Target, a helix-turn-helix protein from an unclassified Pelotomaculum: MTVIELCRRAKGLSGVQLAKNLNLSRVVVSKIETGHKTWPRLRRDVSEALGVNEDVLFDETGRARVVPESELLKLLITKVN

Starting antibody Fv: VH: EVQLVESGGGLVQPGGSLRLSCAASGFTISDYAMHWVRQAPGKGLEWVASISPSGGTTSYADSVKGRFTISADTSKNTAYLQMNSLRAEDTAVYYCARDLVKNFPGVGIFDYWGQGTLVTVSS VL: DIQMTQSPSSLSASVGDRVTITCRASQSTSNILAWYQQKPGKAPKLLIYSDDVLQSGVPSRFSGSRSGTDFTLTISSLQPEDFATYYCQQSSFTRTPATFGQGTKVEIK

The site spans a helical stretch of the target from Leu6 to Lys11, another from Glu69 to Thr78, and nearby loop residues such as Val52. It mixes hydrophobic side chains with charged ones, including Glu69 and Lys74. Antibody residues are marked HC (heavy chain) or LC (light chain) and numbered sequentially along each chain; unmarked residues are the target's.

All structures and binding effects here are computed, and none has been measured. Each mutant is built on and compared with the baseline, the best design up to that point.

What does HC F104Y with LC Q55D do to binding?

Prediction: The pair is damaging. HC Tyr104 in CDR-H3 meets the same residues as the phenylalanine did: Cys7, Ala10, Val52 and Leu76. LC position 55 makes no lasting contact either way. The contacts don't explain the loss, though a hydroxyl may be unwelcome in such a nonpolar patch.

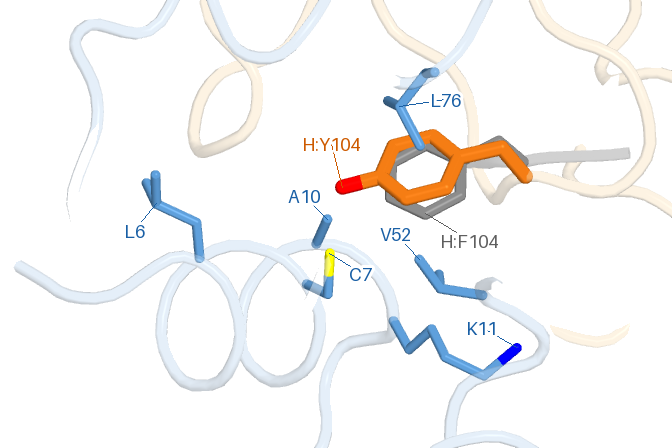
HC F104Y near Cys7, Ala10, Val52 and Leu76, with the old side chain gray, the new one orange and target residues blue. Dashes in these pictures mark polar contacts in a single prediction; some don't hold up in repeat predictions, and the text doesn't count them.

How does LC Y49N/F93L fare?

Prediction: It is highly damaging, and the antibody can no longer be placed reliably. In the baseline, framework LC Tyr49 rests on Leu73, while LC Phe93 in CDR-L3 covers Glu69, Leu72, Leu73 and Leu76. Shrinking both rings may strip too much cover from the leucines, but their effects can't be separated.

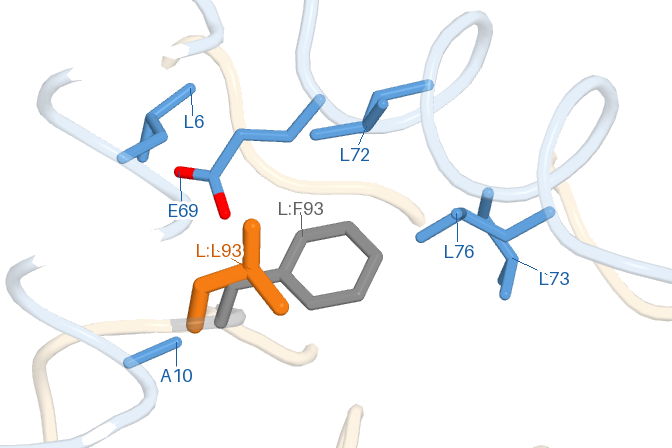
LC F93L overlaid on the baseline pose, near Glu69, Leu72, Leu73 and Leu76.

What about LC S30D/V53A?

Prediction: This mutant is advantageous and becomes the baseline. In CDR-L1, LC Ser30 only grazed Pro68 and Glu69; the aspartate sits against both and hydrogen-bonds to the Glu69 backbone. LC Asp51 also gains a hydrogen bond to Ser70. These gains seem to outweigh the like charges of LC Asp30 and Glu69, and the fading contact with Lys74 as LC Val53 in CDR-L2 shrinks to alanine.

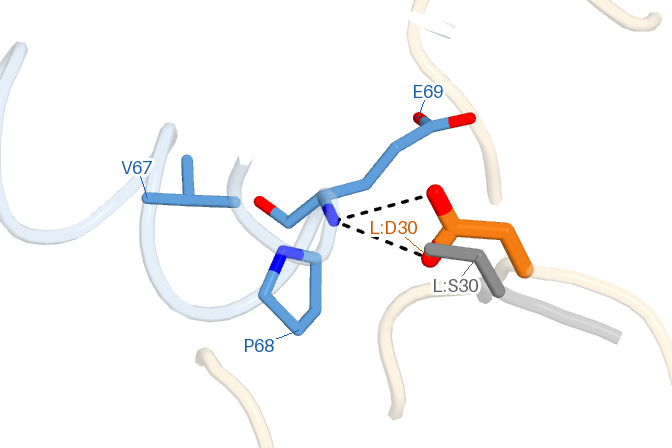
LC S30D beside Val67, Pro68 and Glu69.

What happens with LC F93I/R95I?

Prediction: The change is severely damaging, leaving the binding mode uncertain. LC Phe93 lay against Leu6 and the leucines of the Glu69 helix, and LC Arg95 formed a salt bridge with Glu69. Isoleucine can offer a hydrophobic surface but no charge, so the lost bridge is a plausible cause, though not an isolated one.

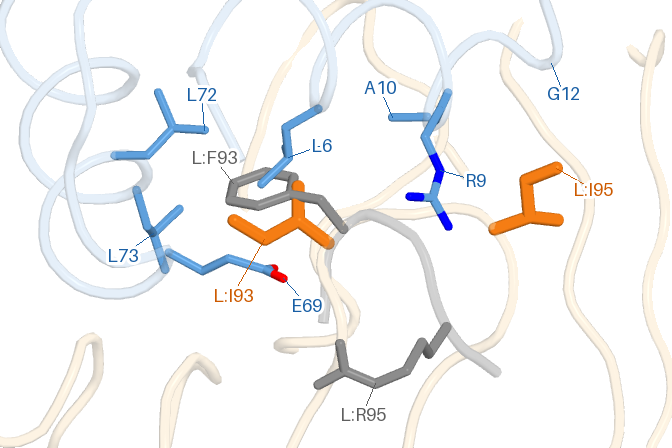
LC F93I/R95I overlaid on the baseline pose, near Leu6, Glu69, Leu72 and Leu73.

How does HC G106S with LC A53W/T94I compare?

Prediction: The combination is advantageous, and all three mutations carry forward. LC Trp53 lies against Lys74 and Thr78, where alanine hardly reached the lysine. LC Ile94 keeps the threonine's contacts with Leu6, Arg9 and Ala10 and adds Met1. HC position 106 stays clear of the target, and LC Ser50 loses some contact with Ser70. Extra nonpolar surface at positions 53 and 94 probably helps, although no single mutation can take the credit.

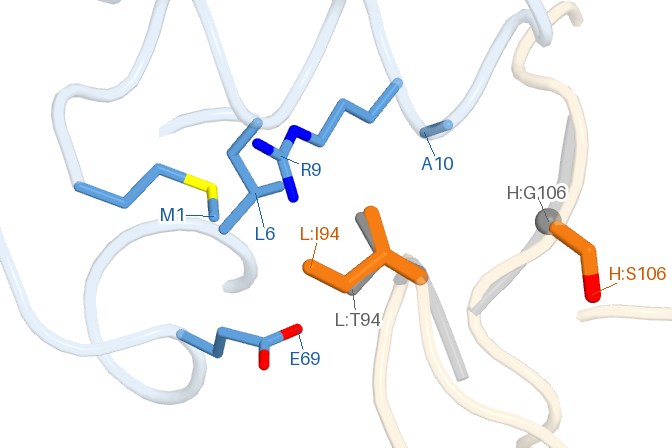
LC T94I and HC G106S, shown with Met1, Leu6, Arg9 and Ala10.

What is the effect of LC S50D/W53Q?

Prediction: It is strongly damaging, and no dependable complex emerges. LC Ser50 hydrogen-bonded to the Ser70 backbone and touched Lys74. Aspartate normally can't donate a hydrogen bond and adds charge beside LC Asp51 and LC Asp52, while glutamine gives up the broad ring over Lys74 and Thr78. Either could matter.

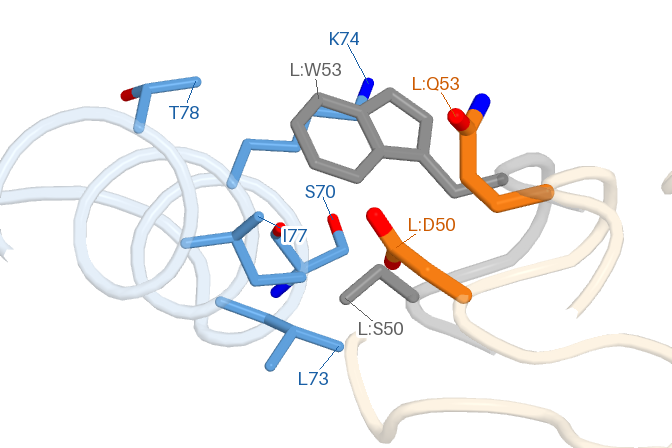
LC S50D/W53Q with Ser70, Lys74 and Thr78.

Where does HC V107W with LC D51S lead?

Prediction: Binding suffers a highly damaging change, with the antibody's position left in doubt. HC Val107 sat against Leu73, whereas LC Asp51 by now only brushed Ser70. Tryptophan may be too bulky for a spot that several antibody side chains already surround.

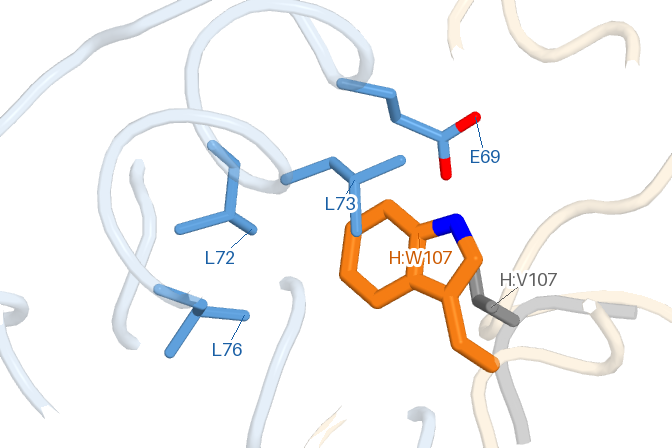
HC V107W near Leu72, Leu73 and Leu76.

And LC F93I/A98P?

Prediction: This pair is advantageous and sets a new baseline. LC Ile93 keeps Leu6, Glu69 and Leu72, along with the backbone hydrogen bond to Glu69, but lets go of Leu73 and Leu76. HC Val101 and HC Phe104 pick up Leu76, the latter leaving Ala10, and LC Ser50 regains its contact with Ser70. LC Pro98 stays off the target and may stiffen CDR-L3.

Position 93 evidently need not be aromatic. That points to LC R95I as the trouble in the earlier LC F93I mutant, though the proline and the changed baseline could also account for the difference.

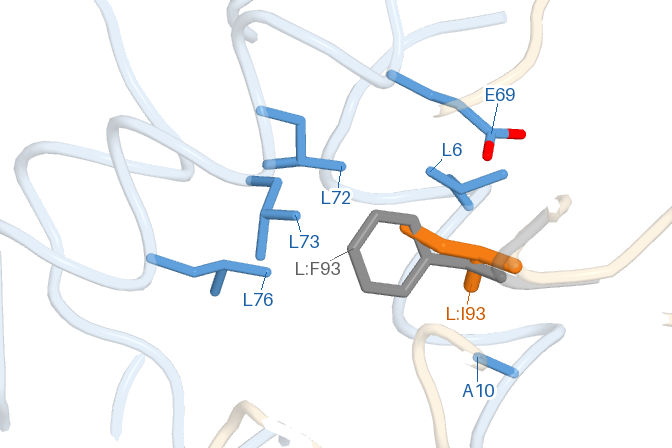
LC F93I among Leu6, Glu69, Leu72, Leu73 and Leu76.

What comes of HC L100H with LC D52E/S92R?

Prediction: The result is very damaging. LC Glu52 preserves the salt bridge to Lys74, LC Arg92 turns a hydrogen bond with Glu69 into a salt bridge, and LC Tyr49 gains Ile77. However, HC His100 touches only Ile77, where leucine also covered Leu73. Good charge pairing apparently can't make up for that loss, or for fitting in the longer side chains.

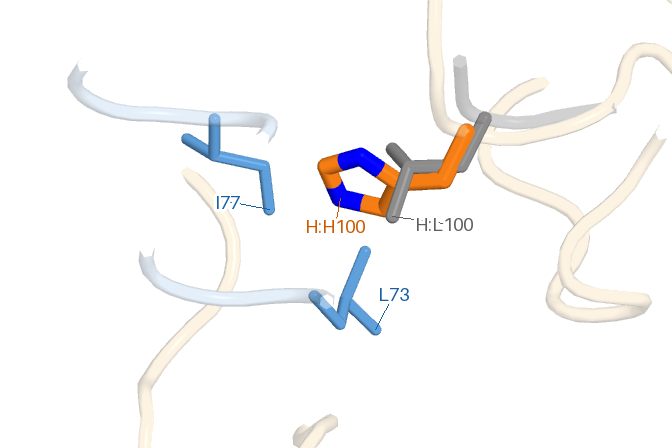
HC L100H beside Leu73 and Ile77.

How does the interface respond to HC V101G/V107I with LC W53Q?

Prediction: These mutations are severely damaging, and the docking becomes unreliable. HC Val101 touched Leu76, HC Val107 touched Leu73, and LC Trp53 covered Lys74 and Thr78. Glycine removes a side chain and may loosen CDR-H3, isoleucine adds bulk, and glutamine again replaces the ring. Any of them could contribute.

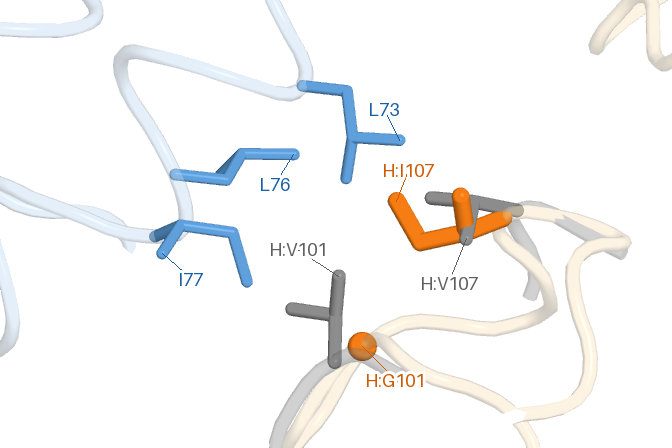
HC V101G/V107I overlaid on the baseline pose, with Leu73, Leu76 and Ile77.

What does LC I32K/S50Y/D51S bring?

Prediction: It is highly damaging. LC Lys32 makes a salt bridge with Glu69 but abandons the isoleucine's contact with Leu73. LC Tyr50 reaches Leu73 at the cost of Lys74 and the Ser70 backbone hydrogen bond, and LC Ser51 falls out of contact. HC Leu100 also loses Leu73, and LC Asp30 loses Pro68 and its hydrogen bond. New contacts from HC Thr57 to Lys11 and LC Trp53 to Ile77 seem poor compensation.

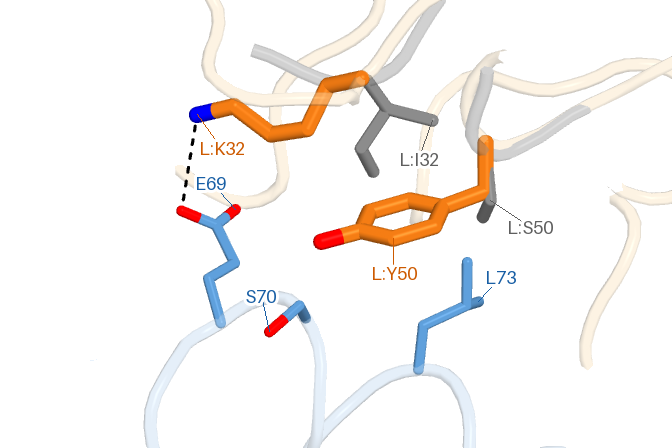
LC I32K/S50Y with Glu69, Ser70 and Leu73, the baseline antibody overlaid on the mutant's pose.

What if the mutations are HC V101K/V107D and LC Y49H?

Prediction: Together they are strongly damaging, with no trustworthy arrangement of the complex. All three original residues touched Leu73 or Leu76. Charged and polar replacements would have to shed water against leucines that offer no partner in return, a likely reason for the loss.

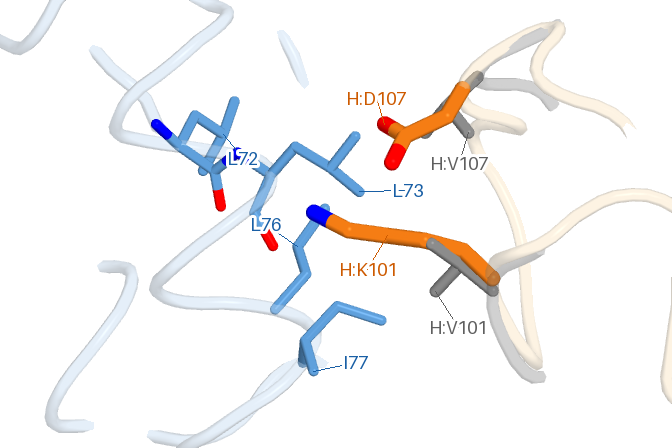
HC V101K/V107D overlaid on the baseline pose, near Leu73 and Leu76.

How does LC N31H/D52G/S92D turn out?

Prediction: The effect is very damaging. LC Gly52 forfeits the Lys74 salt bridge, and LC Asp92 replaces a hydrogen bond to Glu69 with a like charge, so both probably worsen the electrostatics. LC position 31 stays marginal, brushing Glu69 instead of Ser70. LC Asp30 loses Pro68 and its hydrogen bond, and Ile77 exchanges HC Leu100 for LC Tyr49.

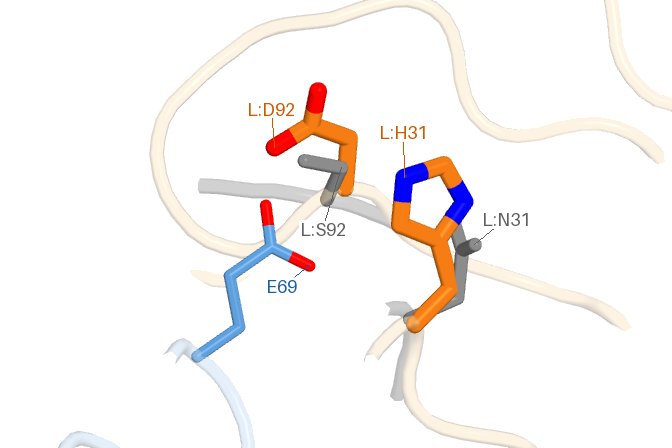
LC N31H/S92D near Glu69, the baseline antibody overlaid on the mutant's pose.

What follows from LC D30Y/N31L/I94T?

Prediction: This set is severely damaging. LC Tyr30 still touches Glu69 but lacks the backbone hydrogen bond and the Pro68 contact, while LC Thr94 no longer reaches Met1. LC Leu31 only skims Ser70, as the asparagine did, and LC Trp53 adds Ile77. Undoing two earlier contact gains may explain the drop.

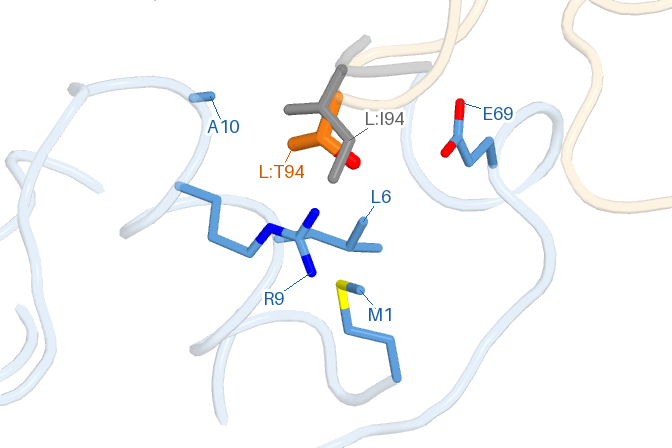
LC I94T with Met1, Leu6, Arg9 and Ala10.

What does HC P105R with LC I32V/L33M change?

Prediction: The mutant is highly damaging. HC Pro105 lay against Ala10 and Lys11; arginine keeps Ala10 and hydrogen-bonds to its backbone but loses Lys11. LC Val32 retains Glu69 and Leu73, LC position 33 remains out of contact, and LC Ser50 loosens against Ser70. These modest shifts hardly explain so large an effect, though proline may help hold CDR-H3 in shape.

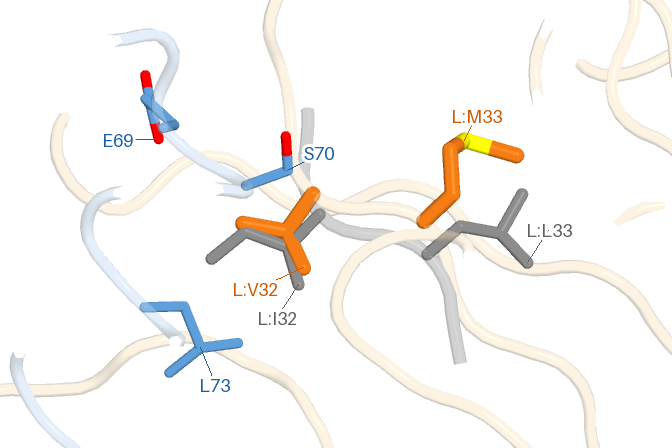
LC I32V/L33M, shown with Glu69, Ser70 and Leu73.

How does LC D30N/W53I/S92Y perform?

Prediction: It is strongly damaging, and the antibody shifts on the target. LC Asn30 leaves Pro68 and Glu69 and merely grazes Ser70, LC Ile53 loses Lys74 and Thr78, and LC Tyr92 loses the hydrogen bond to Glu69. Contacts from HC Leu100 to Ile77, HC Pro105 to Lys11 and LC Ile32 to Glu69 also go, while LC Tyr49 gains Ile77 and LC Ile93 gains Leu73. Several light-chain anchors seem to have slipped at once.

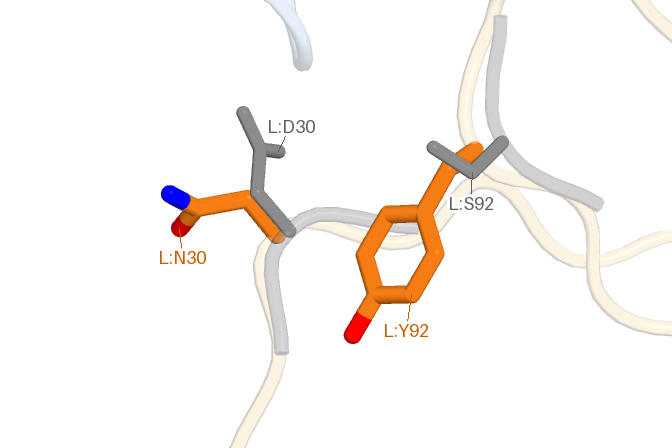
LC D30N/S92Y, the baseline antibody overlaid on the mutant's pose, with no target residue near enough to draw.

The best design overall carries HC G106S and LC S30D/V53W/F93I/T94I/A98P. Its interface is modelled with confidence, and it is predicted to bind far better than the starting antibody.

Final sequence: VH: EVQLVESGGGLVQPGGSLRLSCAASGFTISDYAMHWVRQAPGKGLEWVASISPSGGTTSYADSVKGRFTISADTSKNTAYLQMNSLRAEDTAVYYCARDLVKNFPSVGIFDYWGQGTLVTVSS VL: DIQMTQSPSSLSASVGDRVTITCRASQSTDNILAWYQQKPGKAPKLLIYSDDWLQSGVPSRFSGSRSGTDFTLTISSLQPEDFATYYCQQSSIIRTPPTFGQGTKVEIK

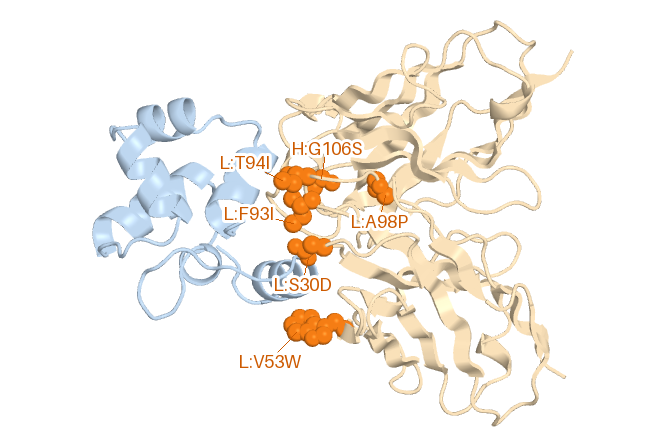
The final complex, with the target pale blue, the antibody pale orange and side chains that differ from the start as orange spheres.

For this target, the predictions favor a hydrophobic center. HC Leu100, HC Val101, HC Val107, LC Ile32 and LC Tyr49 cover Leu73, Leu76 and Ile77, while HC Phe104 spans Cys7, Val52 and Leu76 and HC Pro105 meets Ala10 and Lys11. Toward the edges, they favor isoleucines at LC 93 and 94, around Leu6, Leu72 and Met1, and a large ring at LC 53 over Lys74 and Thr78.

The favored polar contacts come from short side chains: LC Asp30 to the Glu69 backbone, LC Ser92 to Glu69, LC Ser50 to the Ser70 backbone and LC Asp52 to Lys74. LC Arg95, which paired with Glu69 in an earlier baseline, also looks worth keeping.

The predictions argue against putting polar or charged groups on the leucines, enlarging HC Val107 or the serines at LC 50 and 92, and trading hydrophobic contact for a new salt bridge. Because every mutant combines several changes, these preferences are inferences from combinations rather than verdicts on single residues.